The target, ribonuclease T1: MQFTALFLSLVAVASAAPTELLSRDATTCGTVYYSASQVDSASQAACQYVQNGGTAGGSTYPHKYNNYEGFDFPVNGPYYEFPIKSGGAYTGGSPGADRVVINGNCDEAGVITHRGASGNNFVGCSGTS

The starting binder, an antibody Fv: VH: QVQLQESGPGLVAPSQSLSITCTVSGFSLTSFNVNWVRQPPGKGLEWLGMIKTDGSTKYNSALKSRLSISKDNSKSQVFLKMNSLHTDDTARYYCARNFAYALRYWGQGTTVTVSS VL: DIVLTQSPASLSASVGETVTITCRASGNIDEELAWYQQKQGKSPQLLVYYAEYLADGVPSRFSGSGSGTQYSLKINSLQPDDFGSYYCQHSRGGTFTFGGGTKLEIK

This is the structural model for those sequences.
């Protein structure tokens, strides 16, 4: 029966709400999952520090990320890296292995991690390559 | 869309106080720091100070004893006060918003002349 | 406090020429260096931030470079609209410091 096309037409109108594309995507860094809201929260915290010229607590974050690893980010630099943590926005202390990357306009560039990388190098979390 | 506009007295006598208001739109004073910069006629730019999102301030150390910066977040206004004016304080006064360790958004500036 | 020394203080050049303005910091500023253009009677306008990145809308004939204590602004193929004053700025230490400026005049 072809009447499922009627239902798909209504869903297509509702699915035009790619307003969901205004949200940060969820990602996985090694085995650590971050929800879209966790990525967004970390990126917004990074944005406040970048725009106002500061760092979290006594840390060095955010700071410029040079992209020596050659990630194909969808936005232009300069890039800044900032810790992403499961327990809430980073405010200082141990940065952990995982970072959001934003640019000077606060666009999200990607999510990267030391997990599974040699030394101080980064690899992409899911969706960052 | 981000806009800043200065409003000041124009002419002020020496030894009096200067008050300038910066009215902002297109952003919240709870999200961005605002800076004051001045420029004497024919001279360079001089940073005076800033007010941070939390209301704390930083000042140019050479002028700190005479400067006070405050704001009203609900009115989107930032205030500069400078005491004990000298003729050397004659300048165009700007407010400017932070952007990525720089100042991208500037007001038009307001000229203040200190003359007896 | 880290001071900025711009050179030259002034220069004259013709439309179509390429010019370079330099900015020296008295200590390392880790590329936290911006460049501004100011035309007569107007507000400063950001050209370059973080030493090398053009602000949105700035023509590609402008370029910034440098690291550590030595920074430059290069303007290729000068246009009539490029004449005016140029300032460098650093934000090291959470405050802002401007260079003394460079006046670029038409020859």

The site lies where a target helix, carrying Val50, Gln51 and Asn52, runs into a loop at Gly53, with Lys64, Pro78 and the strand residue Tyr80 nearby. The binder's heavy chain covers the helix end, while its light chain faces Lys64 and Pro78. Binder residues carry the prefix H: or L:, target residues carry none, and numbering is sequential along each chain. All structures and binding effects here are computed, and none is measured.

## Variant 1: L:Tyr53

L:p.Tyr53His changes a CDR-L2 ring that rests against Gly77 and Pro78. Predicted binding is essentially unchanged, so the starting design stays. Histidine keeps both contacts and adds a hydrogen bond to the Gly77 backbone, suggesting that either ring serves and the extra bond is worth little.

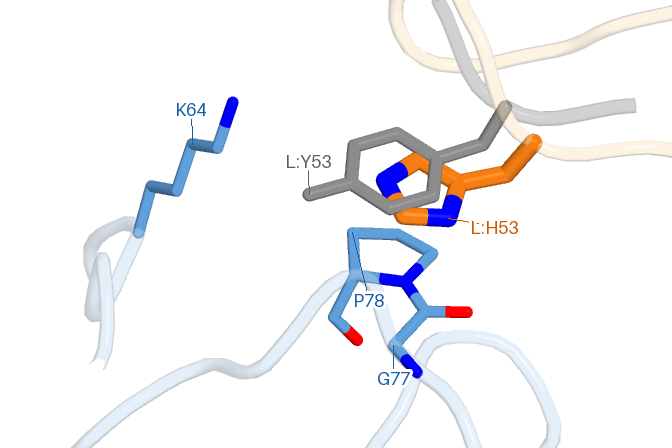
L:p.Tyr53His near Lys64, Gly77 and Pro78, with the old side chain gray, the new one orange and target residues blue. Here and below, any dashes link polar atoms that lie close in one sampled model; the text goes by what most predictions agree on, which may be fewer bonds.

## Variant 2: H:Phe99 and H:Ala100

In CDR-H3, H:p.Phe99Tyr adds a hydroxyl to a ring lying on Gly104, and H:p.Ala100Ile enlarges a residue that grazes Val50, Gln51, Tyr80 and Gly104. The pair is predicted to diminish binding greatly and is dropped. No reliable binding geometry emerges. Crowding is plausible, but either edit could be responsible.

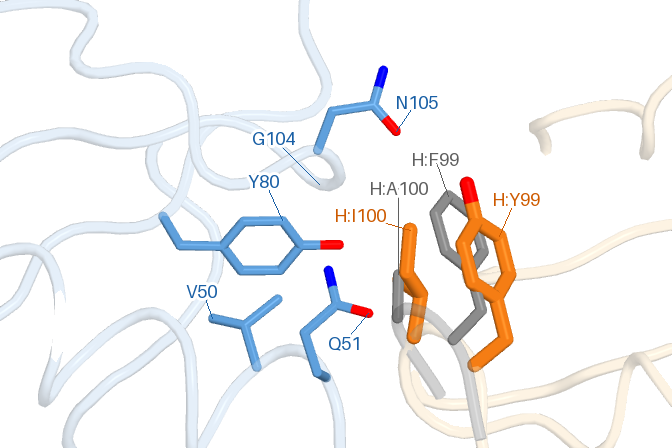
H:p.Phe99Tyr and H:p.Ala100Ile beside Val50, Gln51, Tyr80 and Gly104.

## Variant 3: H:Phe32 and H:Arg104

H:p.Phe32Gly removes a CDR-H1 ring that leans on Gln51, while H:p.Arg104Asn replaces a residue that just reaches Asn105. Predicted binding falls sharply, and neither edit is kept. The binder cannot be placed with confidence. Glycine may loosen its loop, though the lost charge could also matter.

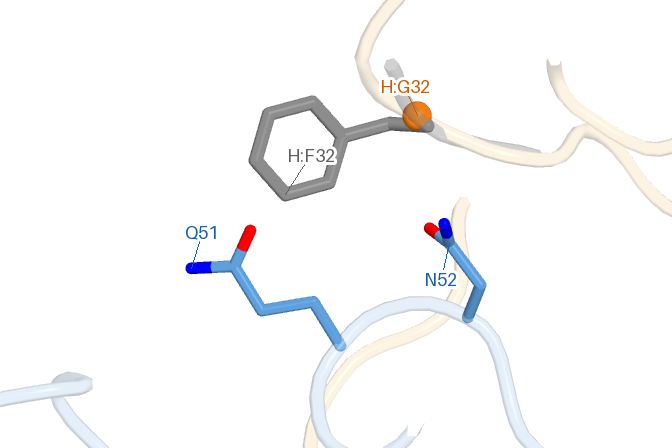
H:p.Phe32Gly next to Gln51 and Asn52.

## Variant 4: L:Glu32

L:p.Glu32Arg reverses the charge of a CDR-L1 residue with no lasting target contact. It is predicted to boost binding and gives the best design so far. Arginine hydrogen-bonds to the backbone of Thr60 and Pro62, probably because its long side chain offers carbonyl oxygens the donors that glutamate lacks. The binder also shifts, trading CDR-H1 bonds to Asn52 for one to Gln51.

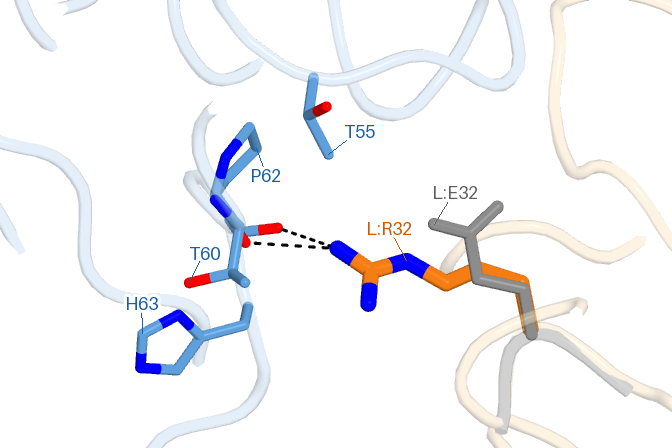
L:p.Glu32Arg near Thr60 and Pro62, with the old binder laid onto the new pose.

## Variant 5: L:Gly94

In CDR-L3, L:p.Gly94Asn replaces a glycine whose backbone bonds to that of Gly53. This edit is predicted to boost binding and is carried forward. Asparagine loses the bond and only brushes Asn52, Gly53 and Gly54, but the binder moves and H:Ser31 and H:Asn33 regain their bonds to Asn52. The benefit therefore seems indirect.

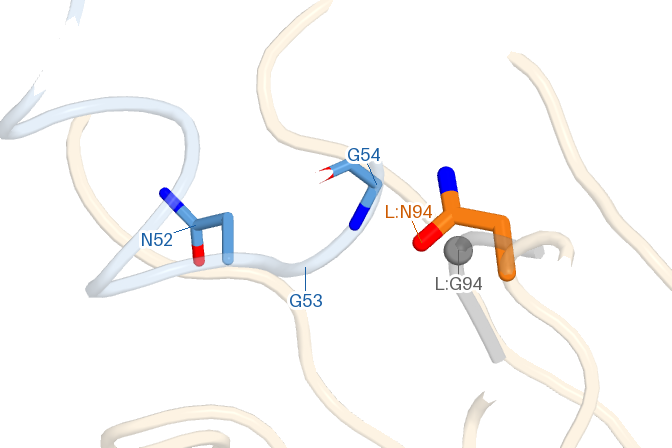
L:p.Gly94Asn beside Asn52, Gly53 and Gly54.

## Variant 6: H:Phe32 and L:Tyr50

H:p.Phe32Pro replaces the ring against Gln51. L:p.Tyr50Phe takes the hydroxyl from a tyrosine that contacts His63, Lys64 and Tyr80 and bonds to the Lys64 backbone. Together they are predicted to diminish binding severely and are discarded. The modelled complex is unreliable. Proline may distort CDR-H1, and phenylalanine cannot make the hydroxyl's bond, but the effects are not separated.

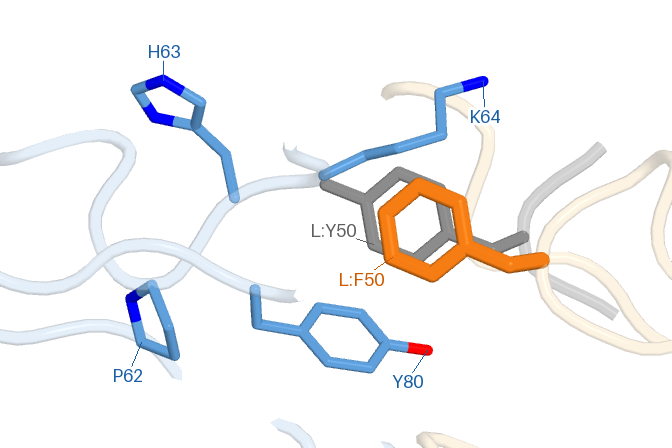
L:p.Tyr50Phe among Pro62, His63, Lys64 and Tyr80.

## Variant 7: H:Asn98 and L:Asn94

H:p.Asn98Phe replaces a residue that touches Asn52 and bonds to its backbone, and L:p.Asn94Asp charges one that skims Asn52 through Gly54. The combination is predicted to boost binding and becomes the best design so far. H:Phe98 spreads across Gln51, Asn52 and Gly53, whereas L:Asp94 makes no persistent contact. Several hydrogen bonds disappear, so broader packing over the helix end may outweigh them, although the aspartate could contribute.

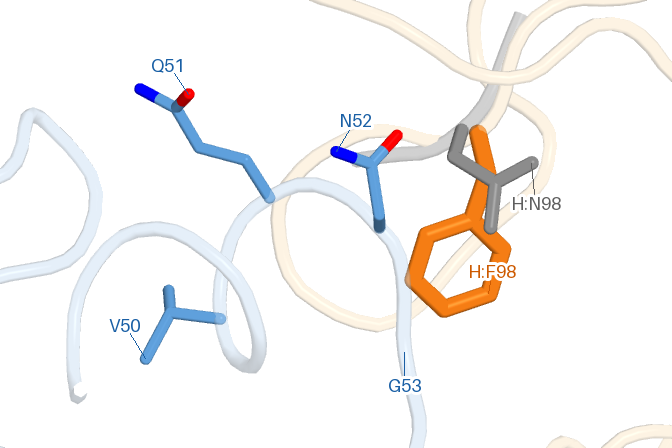
H:p.Asn98Phe at Val50, Gln51, Asn52 and Gly53.

## Variant 8: H:Asn33 and L:Glu31

H:p.Asn33Gln lengthens a residue that sits against Asn52 and bonds to it through its own backbone. L:p.Glu31Tyr replaces a salt-bridge partner of Lys64. A large predicted loss of binding rules the pair out. Glutamine still meets Asn52, now bonding to the target's backbone, and tyrosine lies against Lys64. The missing charge pair is a likely cost, as is the switch of H:Ser31 from Asn52 to Gln51.

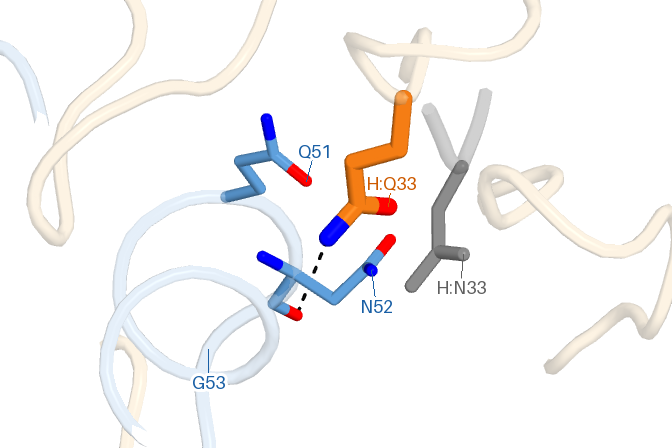
H:p.Asn33Gln near Gln51, Asn52 and Gly53.

## Variant 9: L:Tyr50

L:p.Tyr50Val exchanges the ring that lies against Lys64 and Tyr80 and bonds to the Lys64 backbone. This edit alone is predicted to diminish binding greatly, so tyrosine stays. No dependable pose remains. Valine presumably lacks the reach for this packing, and it has no hydroxyl to offer.

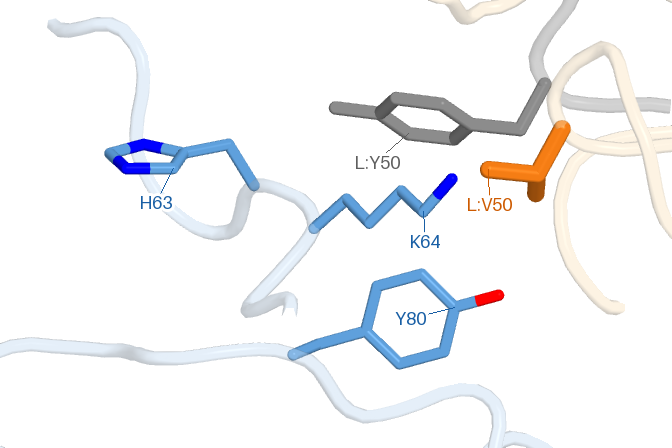
L:p.Tyr50Val beside His63, Lys64 and Tyr80.

## Variant 10: L:Ser91 and L:Arg92

L:p.Ser91Arg enlarges a residue that grazes Gly54, while L:p.Arg92Val replaces one bonded to Thr55 and the Ser59 backbone. Predicted binding drops steeply, and the variant is set aside. The new arginine reaches the Asn52 backbone and Gly53, but valine holds no contact and the binder shifts. The new interactions apparently cannot offset the lost bonds or the displacement.

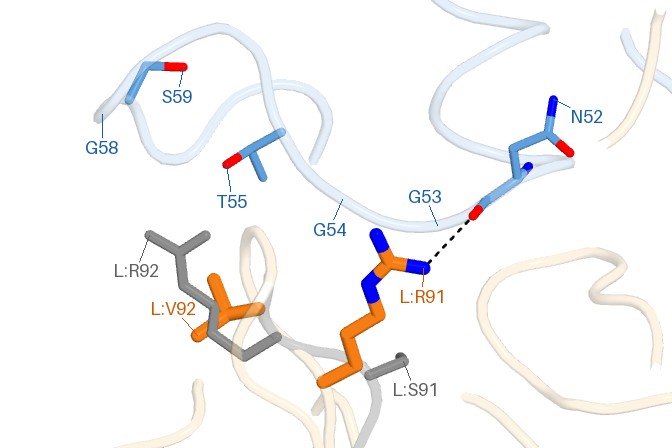
L:p.Ser91Arg and L:p.Arg92Val near Asn52, Gly53, Thr55 and Ser59.

## Variant 11: L:Arg32 and L:Ser91

L:p.Arg32Tyr changes the donor to the Thr60 and Pro62 backbone, and L:p.Ser91Leu alters the serine at the edge of Gly54. The two are predicted to diminish binding strongly and are not retained. Tyrosine keeps only the Pro62 bond, and leucine finds no stable partner. A hydroxyl probably cannot bridge this loop as guanidinium does, and leucine's bulk may add a penalty.

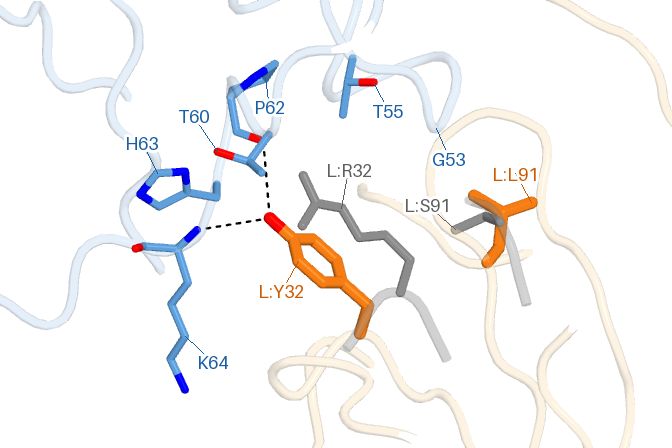
L:p.Arg32Tyr and L:p.Ser91Leu with Gly53, Thr55, Thr60 and Pro62.

## Variant 12: H:Phe98 and L:Asp30

H:p.Phe98Arg puts a charge in place of the ring covering Gln51 through Gly53, and L:p.Asp30Pro changes a residue in faint contact with Thr60. Binding is predicted to be far weaker, so both are dropped. The binder's placement becomes uncertain. Burying arginine may be costly, or proline may reshape CDR-L1.

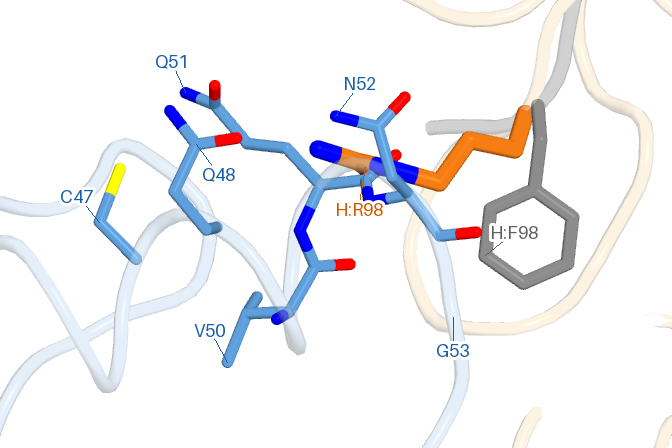
H:p.Phe98Arg near Gln51, Asn52 and Gly53, with the variant laid onto the earlier design's pose.

## Variant 13: H:Phe98

H:p.Phe98Thr swaps the same ring over Gln51, Asn52 and Gly53 for a small polar side chain. It is predicted to diminish binding, and phenylalanine remains. Threonine touches only Gln51, and the binder shifts so that the CDR-H1 backbone bonds move from Asn52 to Gln51. This isolated edit suggests that the ring both covers the helix end and helps position its neighbours.

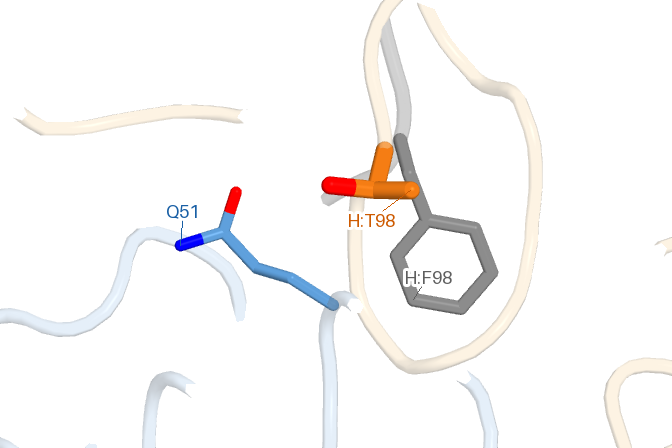
H:p.Phe98Thr beside Gln51, with the old binder laid onto the new pose.

## Variant 14: H:Ala100 and L:Arg32

H:p.Ala100Ser adds a hydroxyl to a residue bonded backbone to backbone with Val50. L:p.Arg32Glu reverts the arginine that holds Thr60 and Pro62. The pair is predicted to diminish binding and is left behind. Serine preserves the Val50 bond, while glutamate disengages from the target, making the reversion the likelier cause.

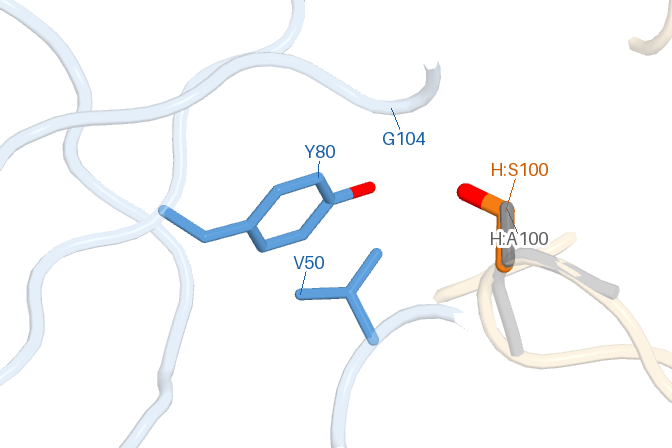
H:p.Ala100Ser among Val50, Tyr80 and Gly104.

## Variant 15: H:Ala100 and L:Ser91

H:p.Ala100Val branches the residue bonded to Val50, and L:p.Ser91Asn replaces the serine that brushes Gly54. They are predicted to boost binding, and both enter the best design so far. H:Val100 bonds through its backbone to those of Val50 and Gln51 and nestles against both residues and Gly104. L:Asn91 has no regular contact, so a snugger fit by valine is the likelier explanation, though neither edit is tested alone.

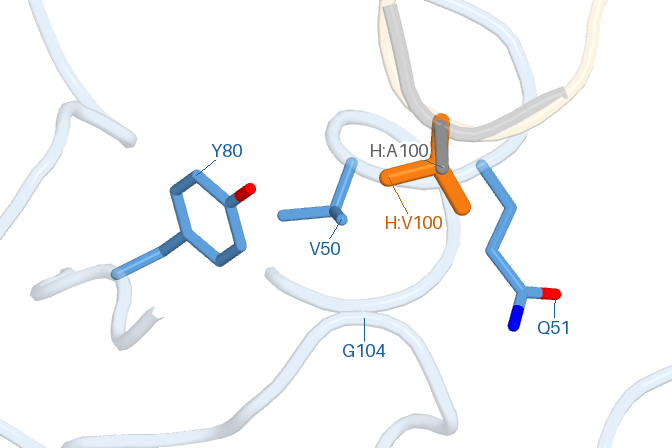
H:p.Ala100Val near Val50, Gln51, Tyr80 and Gly104, with the old binder laid onto the new pose.

## Variant 16: H:Phe98 and L:Arg32

H:p.Phe98Leu makes the cover over Gln51 through Gly53 aliphatic, and L:p.Arg32Asn shortens the donor to Thr60 and Pro62. This variant is predicted to diminish binding greatly and is rejected. Leucine contacts only Asn52, asparagine loses hold of the loop, and a shift pulls H:Phe99 and H:Val100 off Gln51. Both replacements seem too small despite their related chemistry.

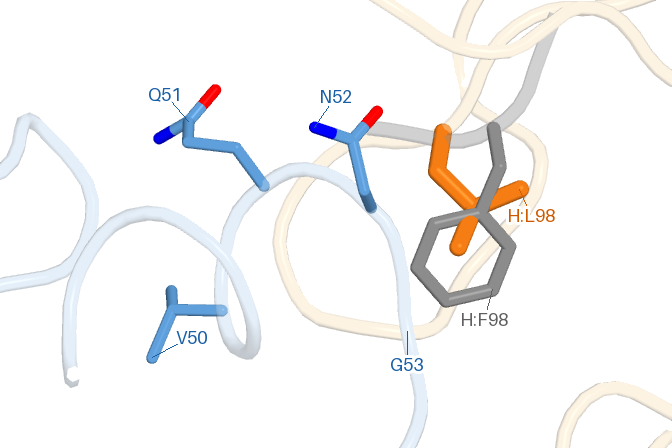
H:p.Phe98Leu at Val50, Gln51, Asn52 and Gly53.

## What the target wants

The overall best is variant 15, predicted to bind far better than the start. It carries H:p.Asn98Phe, H:p.Ala100Val, L:p.Glu32Arg, L:p.Ser91Asn and L:p.Gly94Asp.

Its sequence: VH: QVQLQESGPGLVAPSQSLSITCTVSGFSLTSFNVNWVRQPPGKGLEWLGMIKTDGSTKYNSALKSRLSISKDNSKSQVFLKMNSLHTDDTARYYCARFFVYALRYWGQGTTVTVSS VL: DIVLTQSPASLSASVGETVTITCRASGNIDERLAWYQQKQGKSPQLLVYYAEYLADGVPSRFSGSGSGTQYSLKINSLQPDDFGSYYCQHNRGDTFTFGGGTKLEIK

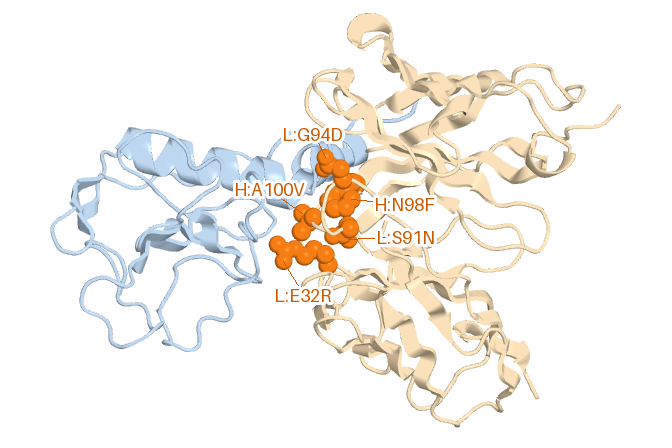
The whole final complex, with the target pale blue, the binder pale orange and side chains that differ from the start as orange spheres.

At the helix end, the predictions favor close hydrophobic packing from CDR-H3: an aromatic ring at H:98 and a compact branched side chain at H:100, alongside H:Phe99 and H:Tyr101. The backbones of H:Ser31 and H:Asn33 hold Asn52.

On the light chain, they favor arginine at L:32 to reach the Thr60 and Pro62 backbone, and tyrosine at L:50 against Lys64 and Tyr80. L:Glu31 and L:Glu52 form salt bridges with Lys64 in the final model, and L:53 accepts tyrosine or histidine.

The clearest things to avoid are small replacements for the rings at H:98 and L:50, and an acid at L:32. Paired edits argue more tentatively against glycine or proline at H:32, isoleucine at H:100, bulky residues at L:91, and removing L:Glu31 or L:Arg92. An added hydrogen bond does not guarantee better predicted binding, since its value appears to depend on how the rest of the binder sits.